# Editing an antibody Fv against a putative pterin-4-alpha-carbinolamine dehydratase

The target is a putative bacterial pterin-4-alpha-carbinolamine dehydratase: MKPTKLNLQEIDLRMLELNTATDQSWQLQGDKLTATYKFSDFPQAFAFMTAVAIHAEKINHHPDWSNAYNKVSFSLSTHEIGGISNLDFVLAEEIRKLAEVFSCN

The starting Fv, numbered sequentially along each chain, is: VH: DVQLVESGGGLVQPGGSRKLSCSASGFTFSYYQPHWVRQAPEKGLEWVAYILQLSSTGYYADTVKGRFTISRDDPKNTLFLQMTSLRSEDTAMYYCVRHPPGPSPRFQAFWGQGTTLTVSS VL: DIVMTQATSSVPVTPGESVSISCRSSKSVLPSSGKSYLYWFLQRPGQSPQLLIYRVSKRASGVPDRFSGSGSGTAFTLTISRLEAEDVGVYYCMQEDLVILTFGAGTKLELK

Predicted complex (target, then binder):
């Protein structure tokens, strides 16, 4: 799938839709889409990351992310367009869905 | 501490104009999509306007469309409501609101104390 | 063009009882859509409104567990178990449809 750079209003509306679907809030910080998910323990956080990695590879779009014990932090952007693309929101939506499976919070 | 402080109300004649301000502190204002909500004397709450975070596109209740304009000054942490062609039914307490859907995972709604606009001859 | 209806404008109450407040929406609120959600607010006398319930049934931070929300589709209920004197005030439901908010007319709880 080919990344498409989104304009400000498209990003605004996609952010609202993403955030109203979950208790976890995604944020725009500069040109990056960010969120932090907290799990009950490290095994749950790592299993979640493994599931995300599989979906990221399937769409050929990989997150900048970090893990500290039971927390997983994401910083999504599309380097080849220098900003936020449709793929960043596709990945964020998959992350949201997967987090529901692992009952994060 | 999160604070929202409205100002700019007062007495205005019908057909007049007024600009309300909301000064935000204790949080990163530019990350949020604040609202204006009003309450006429001894009446219920009525949503007035909403502003998007990045594009600053405004959305309005039908009762104020074409007369009111919401805007924001993110460097100054300030939300505005420019009101024109004011009518007696615009008389209300006006609240600035930080609504639950925001970047915080433990989101709380915050309301200012309000500023009173009275539209009367 | 959403209308939120709170059919009861006032309910006399006694501390200790359980009270239910109803809200109806003219447009369906779908939990799975992510486009519209239902909220409950309390406005105590002389105060700004306070969020009680978001997304139909989730309590906002600091809200006691005696407050619960339920419902689906177009019909929603706020239930207060073991009501306390501080719970008097006006209760508003609100539907968020992406960028548009619509409040009900409010239901006032008053001590008998």
């Amino acid at each position: 799938m080919k990344p498409t750079k989104l304009n400000l209003q498209e990003i605004d509306l996609r952010m609202l839709e993403l955030n109203t679907a979950t208790d976890q809030s995604w944020q725009l910080q500069g040109d990056k889409l960010t969120a932090t998910y907290k799990f009950s323990d490290f095994p749950q956080a790592f299993a979640f990351m493994t599931a995300v990695a599989i979906h990221a590879e399937k769409i050929n779009h990989h997150p900048d992310w970090s893990n500290a014990y039971n927390k997983v932090s994401f910083s999504l952007s599309t380097h080849e367009i220098g900003g936020i693309s449709n793929l960043d929101f596709v990945l964020a939506e998959e992350i949201r869905k997967l987090a529901e499976v692992f009952s994060c919070n | 501490d999160v604070q929202l402080v409205e100002s700019g109300g007062g007495l205005v004649q019908p057909g007049g104009s007024r600009k309300l301000s909301c000064s935000a502190s204790g949080f990163t204002f530019s990350y949020y999509q604040p609202h204006w909500v009003r309450q006429a004397p001894e009446k219920g709450l009525e949503w007035v306007a909403y502003i998007l975070q990045l594009s600053s596109t405004g959305y309005y209740a039908d009762t104020v469309k074409g007369r009111f304009t919401i805007s924001r000054d993110d460097p100054k942490n300030t939300l505005f409501l420019q009101m024109t062609s004011l009518r007696s039914e615009d008389t209300a307490m006006y609240y600035c609101v930080r609504h639950p859907p925001g970047p915080s995972p433990r989101f709380q709604a915050f309301w200012g104390q309000g500023t009173t606009l009275t539209v009367s001859s | 063009d959403i209308v939120m209806t709170q059919a009861t404008s006032s309910v006399p109450v006694t501390p200790g009882e359980s009270v239910s407040i109803s809200c109806r929406s003219s447009k369906s609120v779908l939990p799975s859509s992510g486009k519209s959600y239902l909220y409950w607010f309390l406005q105590r006398p002389g105060q700004s409104p306070q969020l009680l319930i978001y997304r139909v049934s989730k309590r906002a931070s600091g809200v006691p567990d005696r407050f619960s929300g339920s419902g689906s589709g177009t019909a929603f209920t706020l239930t207060i178990s073991r009501l306390e004197a501080e719970d008097v005030g006006v209760y508003y439901c609100m539907q968020e449809d992406l960028v548009i908010l619509t409040f009900g007319a409010g239901t006032k709880l008053e001590l008998k």

All structures and binding outcomes here are computed predictions, not measurements.

Variant 1. The edit is heavy tyrosine 59 to isoleucine, in CDR-H2, where the tyrosine only grazes target Gln9 and Leu13. Predicted engagement of the target is essentially unchanged, and the starting design remains the baseline. Ile59 makes no lasting contact, which suggests that the ring contributes little at this stage.

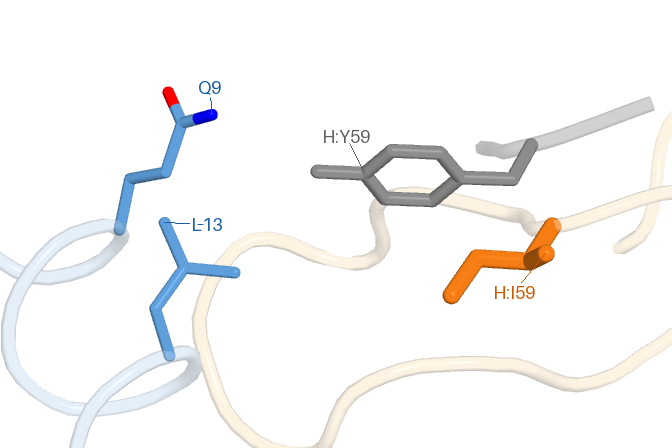
Heavy tyrosine 59 to isoleucine beside target Gln9 and Leu13, with the old side chain gray, the new one orange and target residues blue. These views use one predicted model apiece and draw its polar contacts as dashes; the text counts only contacts that most of the models share.

Variant 2. Heavy leucine 52, which rests against target Asp12 and Leu13 from CDR-H2, changes to isoleucine. Computed affinity falls sharply relative to the baseline, and the edit is dropped. The complex cannot be modelled reliably. Isoleucine branches closer to the backbone than leucine, so shape probably matters here as well as hydrophobicity.

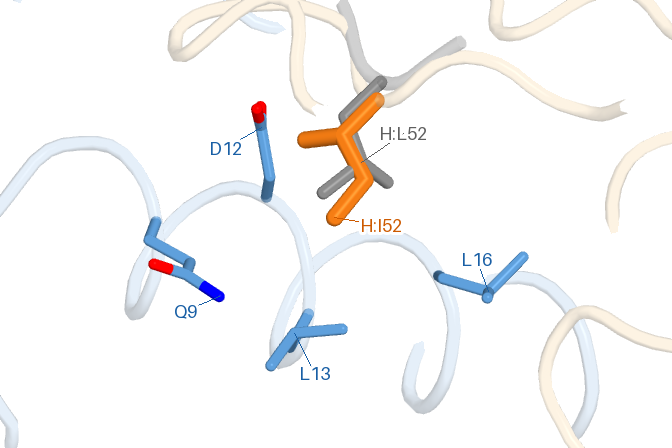
Heavy leucine 52 to isoleucine, with target Gln9, Asp12, Leu13 and Leu16.

Variant 3. Heavy proline 103 to tryptophan is paired with light glycine 34 to valine. The CDR-H3 proline lies against target Gln27, while the CDR-L1 glycine has no stable contact. The binder is expected to bind less avidly, so neither edit is kept. Its placement on the target is uncertain. Added bulk could disturb either loop, but the two effects cannot be separated.

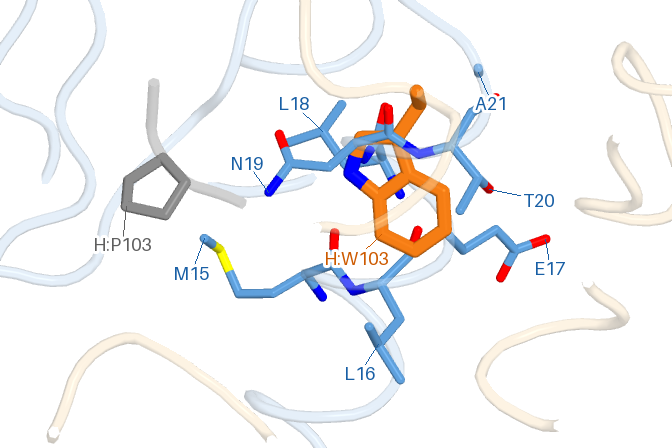
Heavy proline 103 to tryptophan, overlaid on the earlier design's pose, with target Met15 through Ala21.

Variant 4. The edits are heavy leucine 54 to phenylalanine and heavy serine 55 to asparagine, in CDR-H2. Leu54 nestles among target Leu8, Ile11, Asp12 and Leu28, and Ser55 touches target Leu8 and Gln9. Both backbones and the serine hydroxyl hydrogen-bond to target Asp12. The variant is predicted to bind far worse and is discarded. No dependable bound arrangement emerges. Either larger side chain might crowd this closely fitted patch.

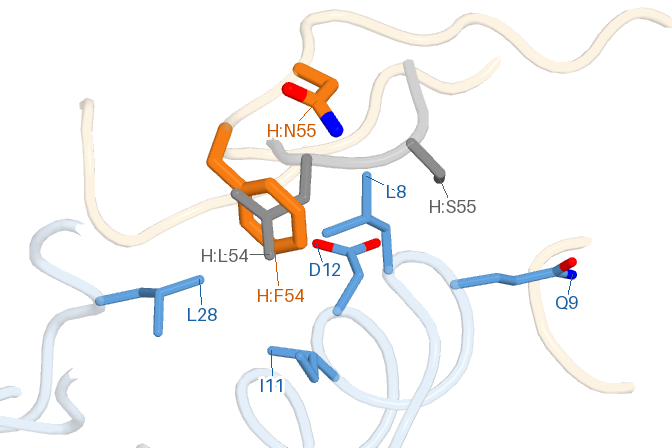
Heavy leucine 54 to phenylalanine and serine 55 to asparagine, with target Leu8, Gln9, Ile11, Asp12 and Leu28.

Variant 5. Light glycine 34, which has no regular target partner, changes to histidine. Modelled engagement persists at about the same level, and the baseline stands. The histidine finds no partner either, so the position apparently has room for a ring but gains nothing from it.

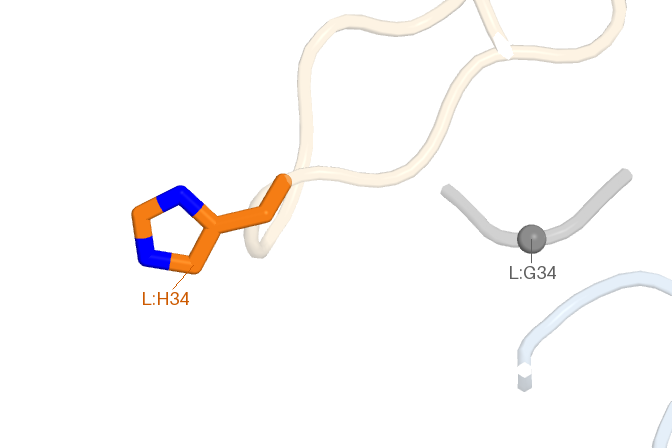
Light glycine 34 to histidine, with the old binder overlaid on the new pose and no target residue near enough to draw.

Variant 6. The edit is heavy phenylalanine 107 to tyrosine, at a CDR-H3 position without a persistent target contact. Predicted affinity rises greatly, and this variant becomes the baseline. Tyr107 hydrogen-bonds to the backbone of target Asn19 and Thr20. Heavy Gln53 gains a hydrogen bond to target Gln27, and heavy Thr57 and Tyr59 engage target Gln9, although light Lys58 loses its salt bridge to target Asp23. The added hydroxyl probably anchors the loop at the end of the target helix, where backbone groups are often free to pair.

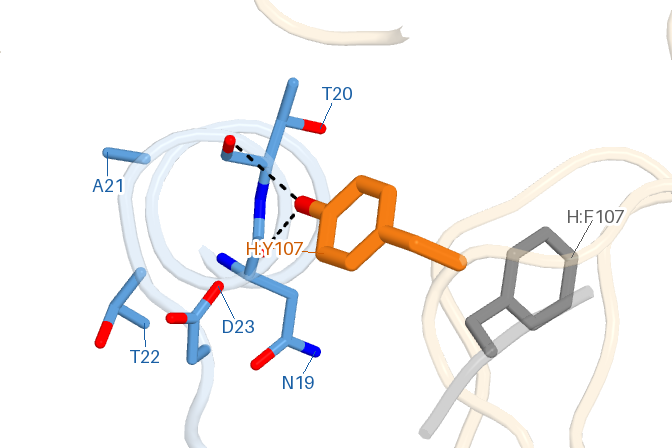
Heavy phenylalanine 107 to tyrosine near target Asn19 through Asp23, with the old binder overlaid on the new pose.

Variant 7. Heavy threonine 57 to leucine accompanies heavy arginine 106 to glutamine. The CDR-H2 threonine touches target Gln9, while the CDR-H3 arginine has no consistent contact. The binder is predicted to hold the target less avidly, and both edits are dropped. Neither new residue engages the target, and the binder shifts, with heavy Gln53 trading hydrogen bonds to target Asp12 and Gln27 for one to the target Leu28 backbone. This rearrangement may explain the loss, though either edit could cause it.

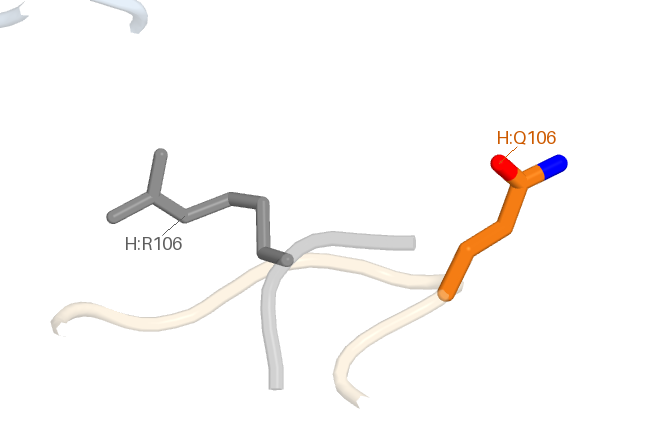
Heavy arginine 106 to glutamine, with the old binder overlaid on the new pose and no target residue within drawing range.

Variant 8. Light glutamate 96, a CDR-L3 residue that just brushes target Thr20, changes to tryptophan. The variant is expected to bind better and becomes the baseline. Trp96 lies across target Leu16, Glu17 and Thr20, and light Tyr37 gains a hydrogen bond to that glutamate. The broad ring probably covers the helix face more fully, and removing a negative charge near target Glu17 may also help.

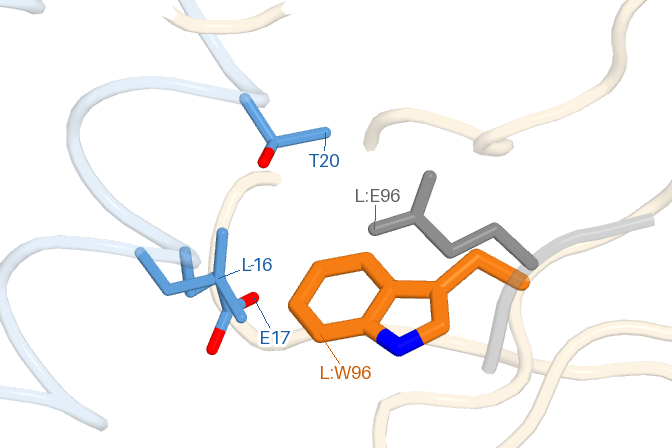
Light glutamate 96 to tryptophan, with target Leu16, Glu17 and Thr20.

Variant 9. The edit is light tyrosine 54 to leucine, in the framework, where the tyrosine leans on target Asp23 and hydrogen-bonds to it. Computed engagement holds roughly steady, so the baseline keeps its tyrosine. The leucine loses both interactions. New contacts, including a hydrogen bond from heavy Tyr31 to target Gln29, may compensate, or the lost bond may simply be worth little.

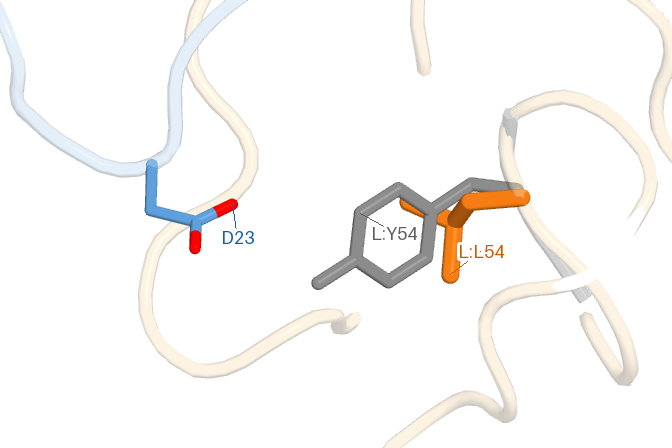
Light tyrosine 54 to leucine, with target Asp23.

Variant 10. Light serine 36 to threonine comes with light tyrosine 37 to leucine, in CDR-L1. Ser36 has no lasting contact, whereas Tyr37 touches target Glu17, Thr20 and Ala21 and hydrogen-bonds to the glutamate. The binder is predicted to bind more avidly, and both edits enter the baseline. Thr36 stays off the target, and Leu37 touches only target Thr20. Light Ser32 now hydrogen-bonds to target Glu17 through backbone and side chain, and light Leu98 regains target Leu16. The loops may be settling more snugly, but neither edit can be credited alone.

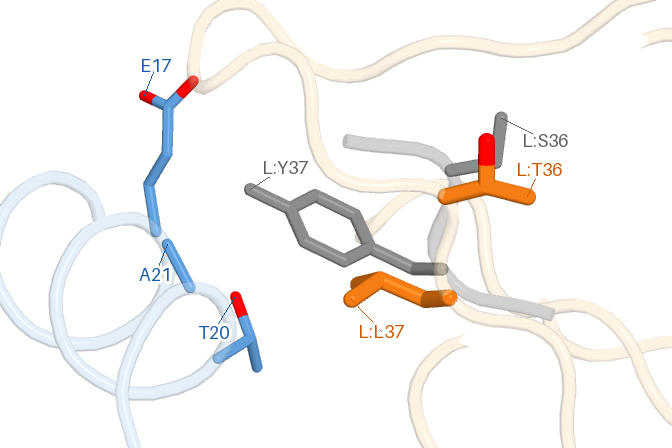
Light serine 36 to threonine and tyrosine 37 to leucine, with target Glu17, Thr20 and Ala21.

Variant 11. Heavy arginine 106, still without a stable target contact, changes to glycine. Modelled affinity approximately matches the baseline, which is retained. Gly106 also stays clear of the target, so the arginine's length and charge appear dispensable.

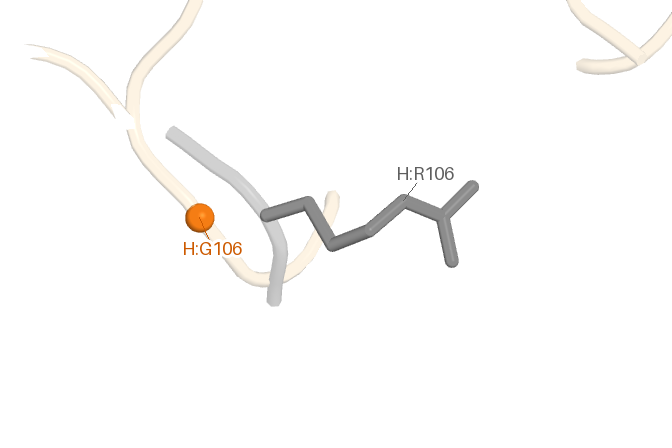
Heavy arginine 106 to glycine, with no target residue close enough to show.

Variant 12. The edit is light tryptophan 96 to glutamine, replacing a ring that covers target Leu16 and Thr20. The variant is predicted to bind worse and is set aside. Gln96 only skims target Leu16, which also loses its contacts with heavy Gln33 and Pro101. Because neutral glutamine, like glutamate, falls short of tryptophan, the ring's benefit probably goes beyond removing a charge.

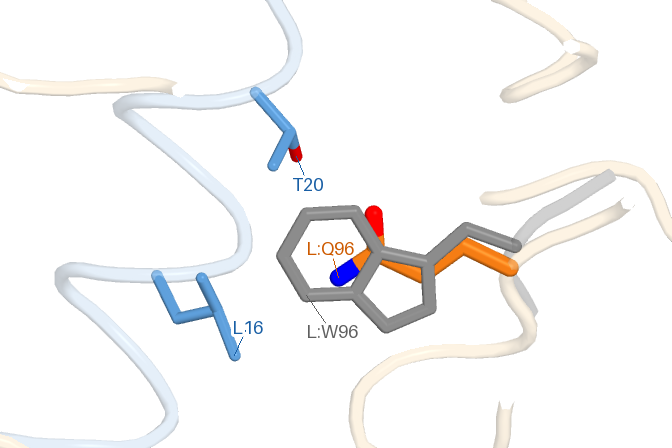
Light tryptophan 96 to glutamine, with target Leu16 and Thr20.

Variant 13. Heavy proline 105 to glycine is combined with light tryptophan 96 to glutamine. The CDR-H3 proline has no regular partner, while the tryptophan meets target Leu16 and Thr20. Predicted engagement wanes, and the baseline stands. Gln96 scarcely reaches those two residues, and Gly105 only grazes target Asp23. Losing the ring is plausibly enough to explain this, as in variant 12.

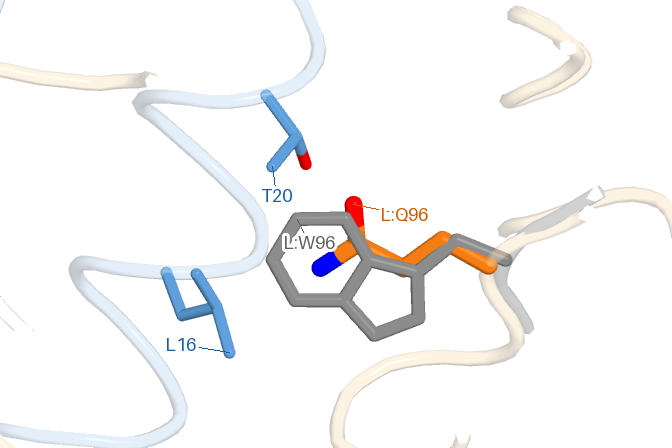
The light tryptophan 96 to glutamine edit of this pair, with target Leu16 and Thr20.

Variant 14. Heavy proline 100, a CDR-H3 residue with no sustained target contact, changes to valine. Computed affinity drops far below the baseline, and the proline stays. Val100 is likewise out of contact, but packing is lost between heavy Pro101 and target Leu16, light Tyr54 and target Asp23, and light Leu98 and target Thr20. Contacts at the edited position cannot explain the drop; the rigid proline may hold the loop in shape.

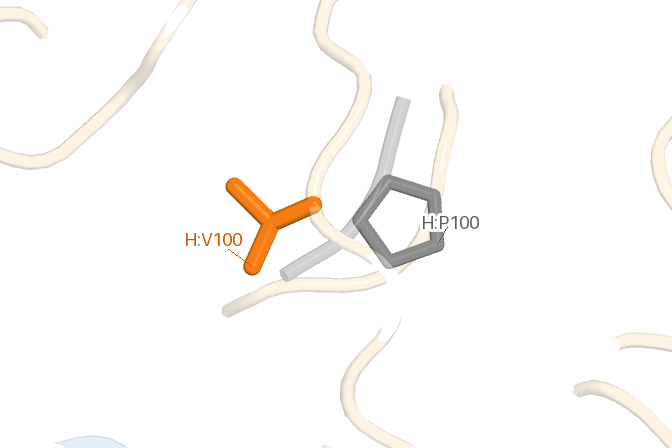
Heavy proline 100 to valine, with no target residue near enough to draw.

Variant 15. The edits are heavy serine 30 to aspartate, in CDR-H1, and heavy arginine 106 to glycine. Neither original residue contacts the target consistently. The variant is expected to bind about equally well, and the baseline is unchanged. Neither replacement gains a contact, so both positions probably lie too far out for their charge to matter much.

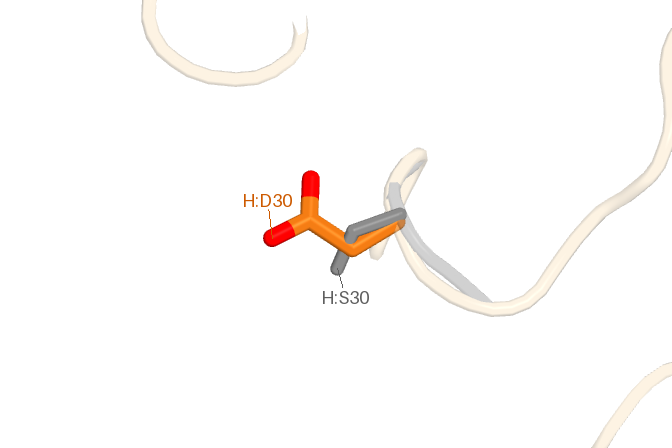
Heavy serine 30 to aspartate, with no target residue within drawing range.

The best design is variant 10, predicted to bind far better than the start. It carries heavy phenylalanine 107 to tyrosine, light serine 36 to threonine, light tyrosine 37 to leucine and light glutamate 96 to tryptophan.

Its sequence is: VH: DVQLVESGGGLVQPGGSRKLSCSASGFTFSYYQPHWVRQAPEKGLEWVAYILQLSSTGYYADTVKGRFTISRDDPKNTLFLQMTSLRSEDTAMYYCVRHPPGPSPRYQAFWGQGTTLTVSS VL: DIVMTQATSSVPVTPGESVSISCRSSKSVLPSSGKTLLYWFLQRPGQSPQLLIYRVSKRASGVPDRFSGSGSGTAFTLTISRLEAEDVGVYYCMQWDLVILTFGAGTKLELK

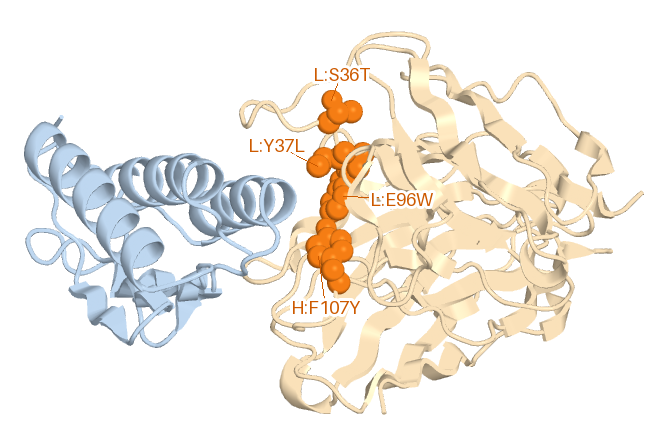
The whole final complex, with the target pale blue, the binder pale orange and side chains that differ from the start as orange spheres.

The predictions favor a binder that grips the length of the target helix from Leu8 to Ala21. At one end, they favor leucines at heavy 52 and 54 and a small serine at heavy 55, with CDR-H2 hydrogen-bonding to target Asp12. Farther along, they favor a large aromatic side chain at light 96, which joins light Leu98 and heavy Pro101 over target Leu16 and Thr20. Light Thr36 and Leu37 are favored as a pair, with light Ser32 bonding to target Glu17. Tyrosine is strongly preferred over phenylalanine at heavy 107, although its bonds to the target backbone are not among the final design's steady contacts. Beyond the helix, light Arg55, never edited, forms a salt bridge with target Asp23.

The predictions disfavor isoleucine at heavy 52, enlarging heavy 54 and 55 together, glutamate or glutamine at light 96, and valine in place of heavy Pro100, which seems to support the interface without touching the target.